# Exploring a minibinder's interface with MORN repeat-containing protein 2

The target is MORN repeat-containing protein 2, from Eumetazoa.

Target sequence: MPAPPVLKGVYIFPNGDRYDGEYVMIDGNLQRNGYGTHTTPDGHRYEGQWIADRMLGKGCLTHPSGASYDGEFMDNKFHGRGKYSWPDGSYVMCNFNDNLLNGQGTYVDPRGQAWVGNFNKLQANNLRFVLNMKT

Starting binder: MSEKSESEKEEEKKEKLNKKIVELSKGILMDNLKFWIRMKMSDSEKAKDEEFREKLNKLFEEVKEELKKVDNVEEAQKVVEKYFEKFLELLEQ

The predicted pose of the binder on its target:
């Protein structure tokens, strides 16, 4: 049996959410699959890769607060290399595992000061302050 | 007698950063929980059920209160996971 065709379009979910992108139809049900953007009435937005209705691969998730994640996803969670940014201008670039900081990375605070080192899901370890070379 | 050494000053900066990382992580976890629950409900008929919506709002308030009580990322993650499981139970009722 051939794989189902990848379709593209806009779908409005019963809860008011909107999907604009690639999908497949499996037994009469829409599965987000490929590249697409999902938005919610209260201000969430994910743009990126989908496999079988799950965020998987590269994507960008923005929350109503203005915080955002740009990086790798696995099974709807931050997993792999990514950048999490806050509205105050601070951000962290790190590996993520199961939505949490895990591994080598850099945190930059709202004033532009950087800390580089190993982050694990429990606390930052072996961090050192790094002077900003461009300021 | 009370002057802090360079080592003590570095430990204080590290501790402040760790506390900030914990609070930032709580925010990440809460925001993701909200989005993930909404995604799970996108084509659920319960999304329009007033009683279900009230239970869900109560669940979110409970998550907020529980997150205030924890001071580390591991416990914060356990809170969010517990409440996602509670949400799935509500969804299947």
């Amino acid at each position: 049996m051939p794989a189902p065709p990848v379709l593209k379009g806009v779908y409005i979910f019963p809860n008011g959410d909107r999907y604009d992108g690639e999908y497949v139809m499996i037994d009469g049900n829409l599965q987000r699959n490929g590249y697409g953007t999902h938005t919610t009435p209260d201000g969430h937005r994910y743009e990126g890769q989908w496999i079988a209705d799950r965020m998987l691969g590269k994507g960008c998730l923005t929350h109503p607060s203005g915080a955002s994640y740009d990086g790798e996803f696995m099974d709807n969670k931050f997993h792999g290399r990514g950048k999490y940014s806050w509205p105050d201008g601070s951000y962290v670039m790190c590996n993520f595992n199961d939505n949490l900081l895990n591994g080598q990375g850099t945190y930059v605070d709202p004033r532009g000061q950087a800390w580089v080192g190993n982050f694990n899901k429990l606390q930052a370890n072996n961090l050192r302050f790094v002077l900003n070379m461009k300021t | 007698m009370s002057e802090k050494s360079e080592s003590e000053k570095e430990e204080e900066k590290k501790e402040k950063l760790n506390k900030k990382i914990v609070e930032l992580s709580k925010g990440i976890l809460m925001d993701n929980l909200k989005f993930w629950i909404r995604m799970k409900m996108s084509d659920s008929e319960k999304a329009k059920d007033e009683e279900f919506r009230e239970k869900l709002n109560k669940l979110f308030e409970e998550v907020k209160e529980e997150l205030k009580k924890v001071d580390n990322v591991e416990e914060a993650q356990k809170v969010v996971e517990k409440y996602f499981e509670k949400f799935l139970e509500l969804l299947e009722q």

Every structure here is predicted, and every outcome comes from comparing computed interfaces, with nothing measured in the laboratory.

## Variant 1

Binder Leu17, in helix 1, rests against target Tyr107, Trp115 and Leu127, while binder Asp31 touches target His63. What happens with Leu17Val and Asp31Leu?

The variant underperforms the starting design in silico and is dropped. Leu31 adds contact with target His44 and Leu61, but Val17 no longer reaches Trp115. The shorter side chain may cost more than Leu31 gains.

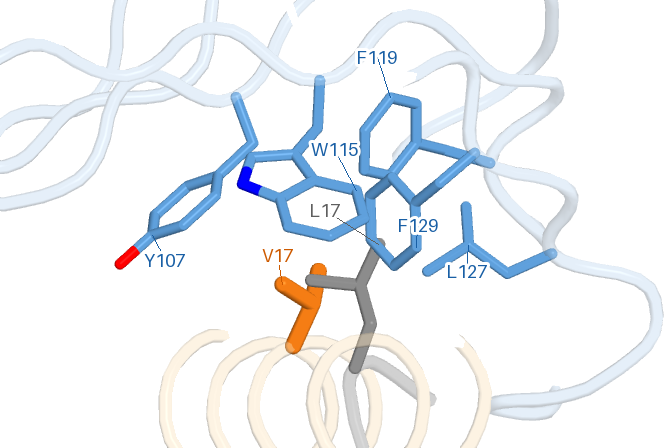
Leu17Val beside target Tyr107, Trp115 and Leu127, with the old side chain gray, the new one orange and target residues blue. Each close-up shows one of several predicted models, with close polar atoms joined by dashes; a bond that most other predictions lack is treated as absent in the text.

## Variant 2

Binder Leu33 has no consistent partner, and Trp36 lies against target Asn76 and Lys77. How do Leu33Phe and Trp36Gln fare?

Together they outperform the start in silico and become the running best. Phe33 finds no lasting contact, Gln36 only grazes the target, and binder Asp31 gains a hydrogen bond to target Ser65. Removing a bulky ring from polar surroundings may help, though neither substitution is tested alone.

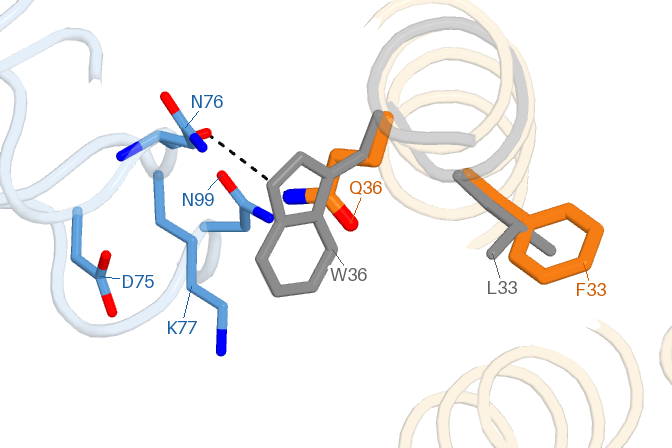
Trp36Gln and Leu33Phe, with target Asn76, Lys77 and Asn99.

## Variant 3

Binder Leu24 sits against target Trp86 and Tyr107, Gln36 skims the loop around target Lys77, and Glu74 in helix 3 brushes target Lys121. What do Leu24Lys, Gln36Leu and Glu74Asp bring?

The variant ties with the running best, which stays. Lys24 keeps both aromatic contacts, probably through its long hydrocarbon stem, and adds a salt bridge to target Asp88 and a hydrogen bond to Ser90. Leu36 meets target Asn76 and Asp74 meets Leu122, with no net benefit.

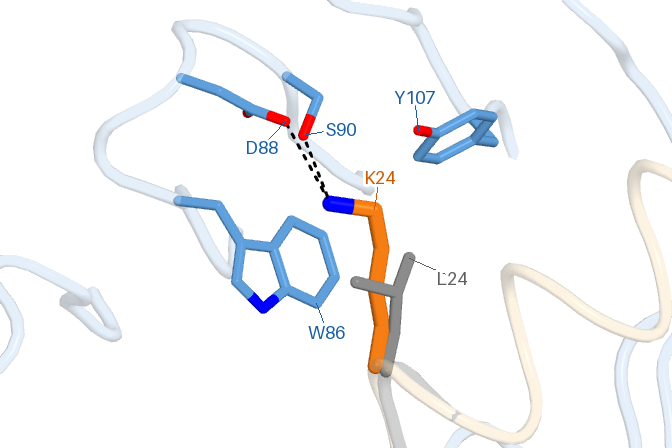
Leu24Lys among target Trp86, Asp88, Ser90 and Tyr107.

## Variant 4

Binder Ser25 makes no persistent contact with the target. What does Ser25Asn do?

It underperforms in silico and is discarded. Asn25 reaches target Leu100 and Leu101, but a polar amide pressed against leucines may give up water without finding replacement hydrogen bonds.

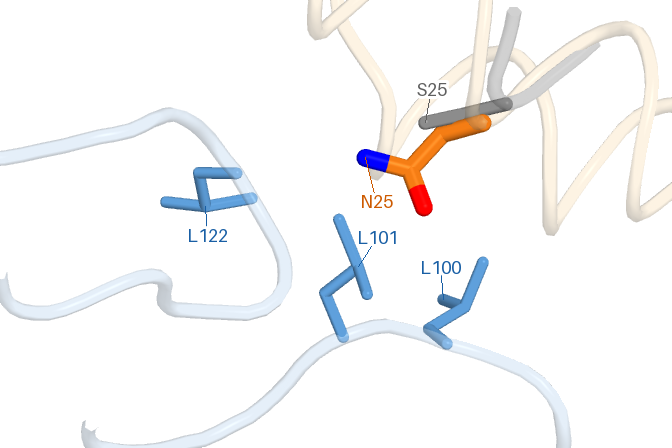
Ser25Asn near target Leu100, Leu101 and Leu122.

## Variant 5

Binder Ser42, in the loop after helix 1, touches target Phe13. How does Ser42Lys compare?

This substitution outperforms the running best in silico and is kept. Lys42 retains Phe13, forms a salt bridge with target Asp53 and makes a backbone hydrogen bond with Asn15. It also lies against the positively charged target Arg32, but the new interactions apparently outweigh any repulsion.

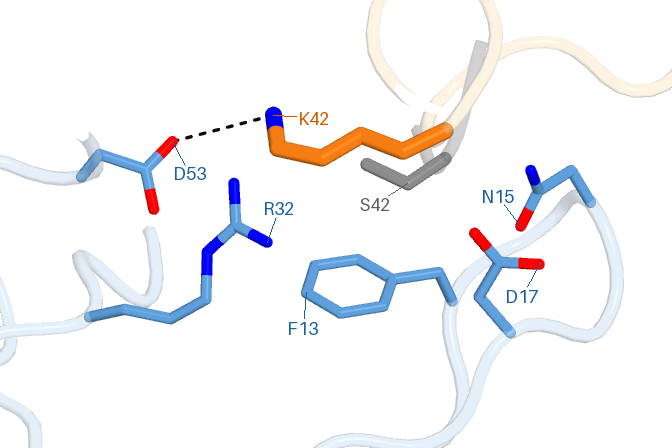
Ser42Lys with target Phe13, Asn15, Arg32 and Asp53.

## Variant 6

Binder Leu17 contacts target Tyr107, Trp115 and Leu127, Lys34 grazes target His44, and Gln36 grazes target Lys77 and Asn99. What follows from Leu17Pro, Lys34Ile and Gln36Glu?

The combination underperforms in silico and is set aside. Pro17 keeps the same partners, Ile34 stays peripheral, and Glu36 gains a salt bridge to Lys77 and a hydrogen bond to Asn99. These contacts hardly explain the decline; proline may strain the helix, since it lacks a backbone amide hydrogen.

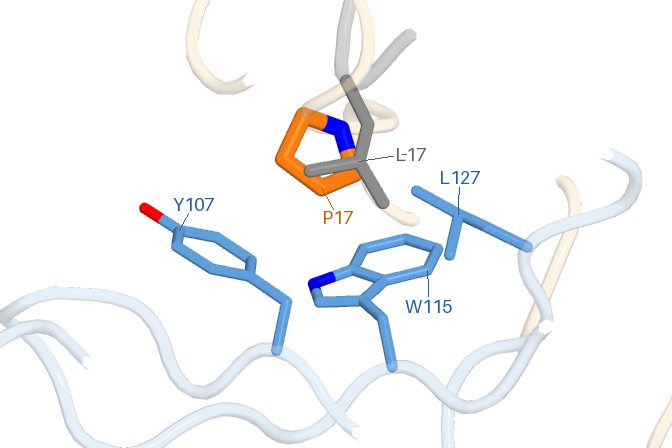
Leu17Pro against target Tyr107, Trp115 and Leu127.

## Variant 7

Binder Arg38 forms a salt bridge with target Asp17, bonds to the backbone of Asn15 and touches Thr40, while binder Gln77 rests on target Leu100. What is the effect of Arg38Gln and Gln77Glu?

Performance is level, so the running best is unchanged. Gln38 hydrogen-bonds to Asp17 and Asn15, and Glu77 pairs with target Lys121. One salt bridge may compensate for the other, or neither may matter much.

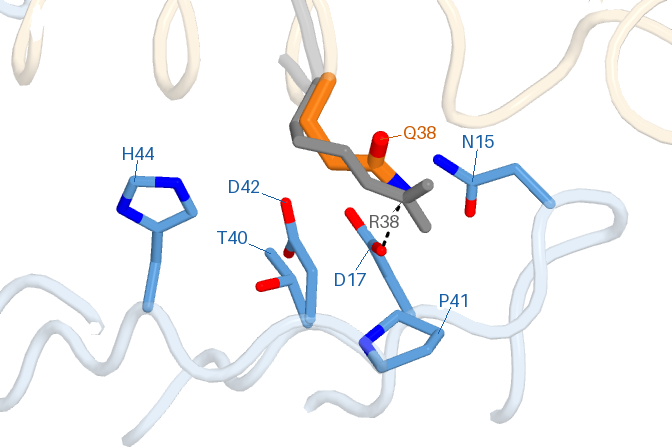
Arg38Gln near target Asn15, Asp17 and Thr40.

## Variant 8

Binder Leu17 lies on the patch around target Trp115, and Val22 just brushes target Leu122. Where do Leu17Met and Val22Phe lead?

They roughly match the running best and are not adopted. Met17 preserves contact with target Tyr107, Trp115 and Leu127, while Phe22 remains marginal. A long, flexible hydrophobic side chain seems able to stand in for leucine here.

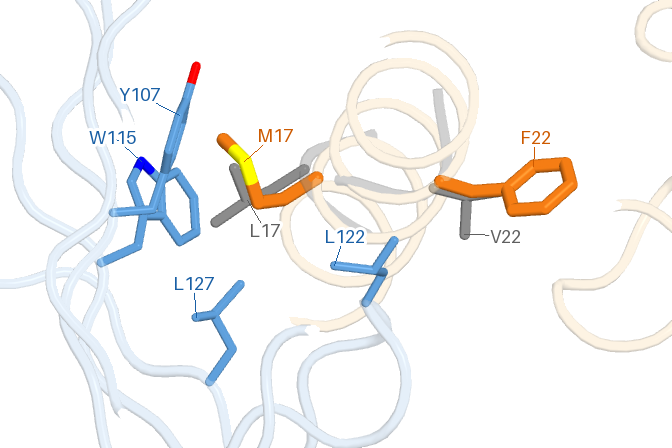
Leu17Met and Val22Phe, with target Tyr107, Trp115, Leu122 and Leu127.

## Variant 9

Binder Lys4 has no regular partner, Lys42 pairs with target Asp53, and Val73 touches target Leu100, Lys121 and Leu122. How does the design respond to Lys4Leu, Lys42Ala and Val73Ala?

It underperforms in silico, and the running best stands. Ala42 keeps target Phe13 and the backbone bond to Asn15 but loses Asp53 and Arg32. Ala73 retains only Leu122, and Leu4 finds no partner. Either alanine could be responsible.

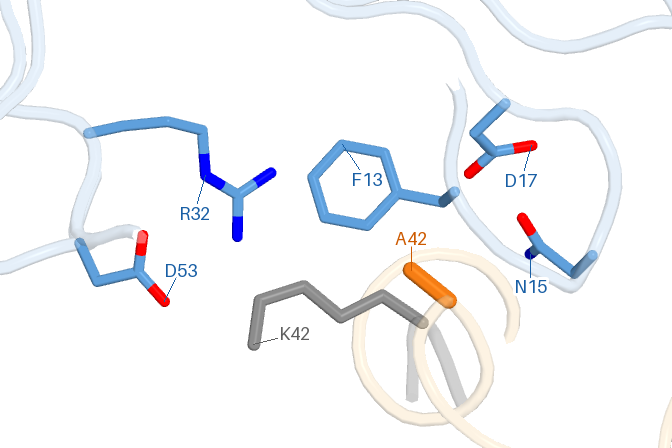
Lys42Ala with target Phe13, Asn15, Arg32 and Asp53.

## Variant 10

Binder Asn32 hydrogen-bonds to target His63 and touches Phe78 and Asn99. Binder Phe35 sits on target His44, Met55 and Leu61, and Lys42 reaches target Asp53. What about Asn32Ala, Phe35Tyr and Lys42Pro?

This set underperforms in silico and is left behind. Tyr35 keeps its neighbors, but Ala32 loses His63 and Phe78, and Pro42 holds only target Phe13. The lost interactions at binder positions 32 and 42 are the likelier causes.

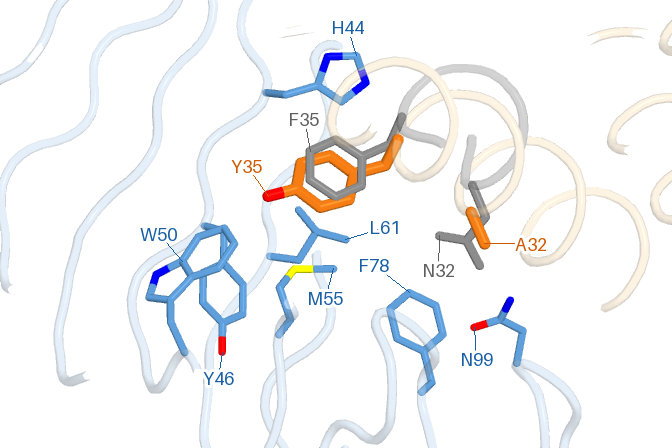
Phe35Tyr and Asn32Ala, with target His44, Met55, Leu61, Phe78 and Asn99.

## Variant 11

Binder Leu24 leans on target Trp86 and Tyr107, and Asn32 on target His63, Phe78 and Asn99. What comes of Leu24Asp and Asn32Glu?

The pair underperforms by a wide margin in silico and is rejected. Asp24 gains a backbone hydrogen bond with Trp86 but loses Tyr107; Glu32 keeps His63 and Phe78 but loses Asn99. Partly burying negative charges against aromatic rings is probably costly.

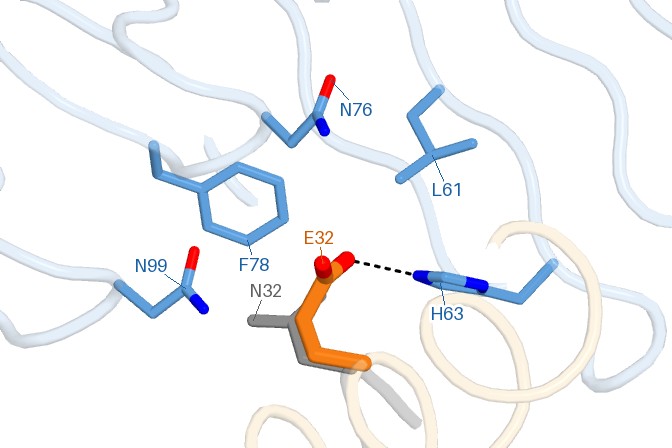
Asn32Glu among target His63, Phe78 and Asn99.

## Variant 12

Binder Lys14 sits near the like-charged target Arg128, Ile28 contacts target Phe78, Tyr84 and Trp86, and Asn32 bonds to target His63. How do Lys14Glu, Ile28Ser and Asn32Tyr perform?

The variant outperforms the running best in silico and replaces it. Glu14 removes the like-charge pairing and hydrogen-bonds to the backbone of target Asn126. Ser28 stays on Tyr84 and bonds to Trp86, while Tyr32 lies against target Phe78 and Asn99 and bonds to the backbone of Asn76. The smaller serine may make room for the tyrosine, but the credit cannot be divided.

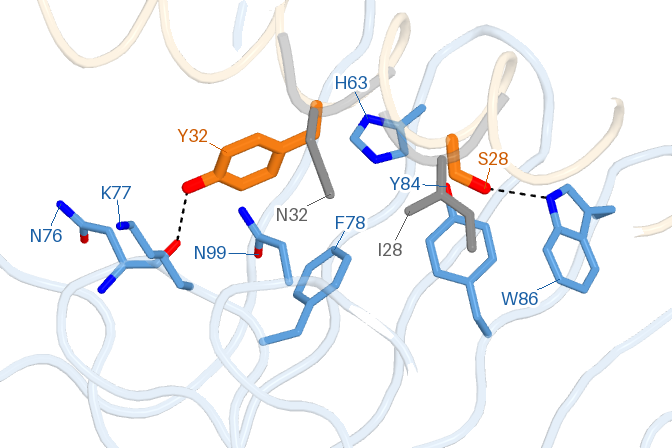
Asn32Tyr and Ile28Ser, with target Asn76, Phe78, Tyr84, Trp86 and Asn99.

## Variant 13

Binder Leu24 contacts target Trp86 and Tyr107, while Glu45, in a loop, grazes target Pro14. What do Leu24Glu and Glu45Arg change?

They underperform in silico and are not retained. Arg45 stays peripheral. Glu24 hydrogen-bonds to target Ser90 and Tyr107, but gives up packing against Tyr107 and brings its negative charge close to target Asp88, both plausible penalties.

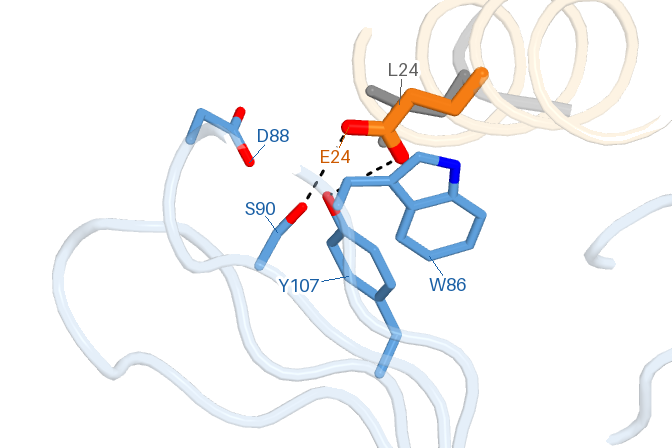
Leu24Glu among target Trp86, Asp88, Ser90 and Tyr107.

## Variant 14

Binder Ser28 touches target Tyr84 and hydrogen-bonds to Trp86. Does Ser28Asn make a difference?

The result is about even, so serine stays. Asn28 keeps both interactions and adds packing against Trp86, suggesting that either small polar side chain suits this spot.

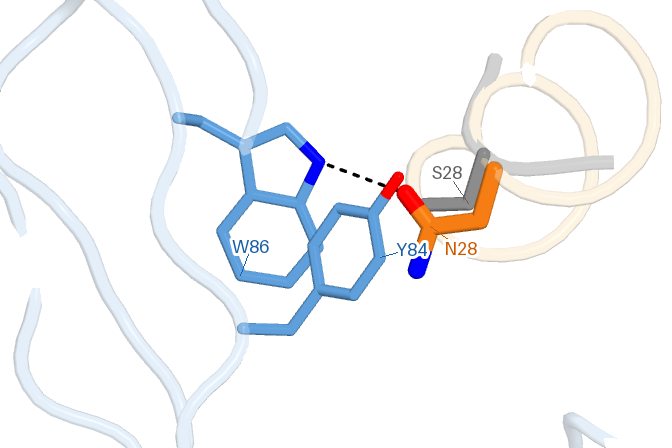
Ser28Asn beside target Tyr84 and Trp86.

## Variant 15

Binder Leu24 spans target Trp86 and Tyr107, with a backbone hydrogen bond to the former. What happens with Leu24Ala alone?

The variant underperforms in silico, and leucine remains. Ala24 keeps its Trp86 interactions but cannot reach Tyr107. Aspartate and glutamate also lost that packing while lysine kept it, so spanning both rings appears to matter.

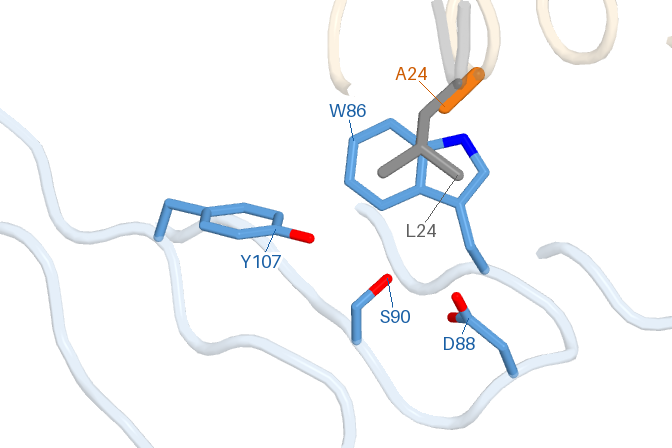
Leu24Ala with target Trp86 and Tyr107.

## Variant 16

Binder Tyr32 engages target Asn76, Phe78 and Asn99, while Met41 and Glu45 only brush target Asn15 and Pro14, respectively. What results from Tyr32Asn, Met41Leu and Glu45Asp?

The variant heavily underperforms in silico and is dropped. Leu41 and Asp45 remain marginal, while Asn32 loses Phe78 and the Asn76 bond and makes only faint contacts. Asparagine served earlier alongside binder Ile28, so Ser28 may leave this region dependent on the larger tyrosine.

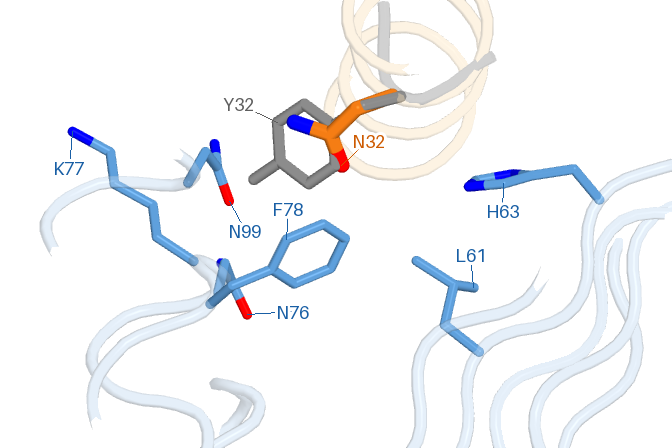
Tyr32Asn near target His63, Asn76, Phe78 and Asn99.

## What the target asks of a binder

The overall best is variant 12, carrying Lys14Glu, Ile28Ser, Asn32Tyr, Leu33Phe, Trp36Gln and Ser42Lys. It far outperforms the starting design in silico, with a confidently predicted interface.

Final binder: MSEKSESEKEEEKEEKLNKKIVELSKGSLMDYFKFQIRMKMKDSEKAKDEEFREKLNKLFEEVKEELKKVDNVEEAQKVVEKYFEKFLELLEQ

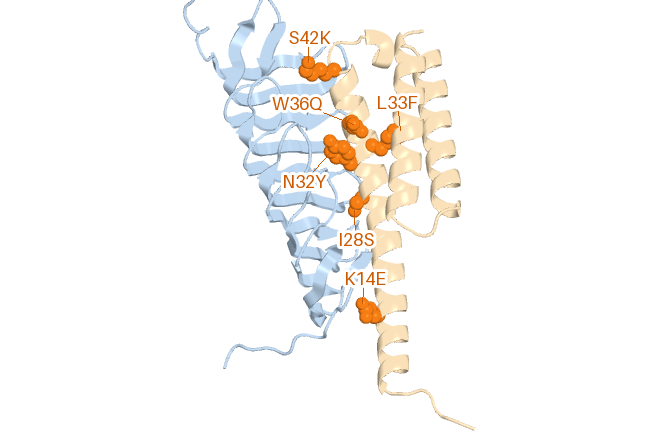
The final complex, with the target pale blue, the binder pale orange and side chains that differ from the start shown as orange spheres.

Helix 1 and the following loop carry most of the interface. The predictions favor leucine or methionine at binder position 17, against target Trp115, and a side chain at 24 with enough hydrocarbon to span target Trp86 and Tyr107. They favor a small polar residue at 28 combined with tyrosine at 32, and lysine at 42 facing target Asp53. Glutamate at 14 and glutamine at 36 belong to favored combinations, though neither is isolated.

The modelled interface also uses binder Phe35 and Met39 for packing, near target Leu61 and Trp50 respectively, and a hydrogen-bonding side chain at 38 for target Asp17. The predictions argue against acidic or very short residues at binder position 24, asparagine at 25 and, less certainly, valine or proline at 17 and shrinking the side chains at 32 or 42.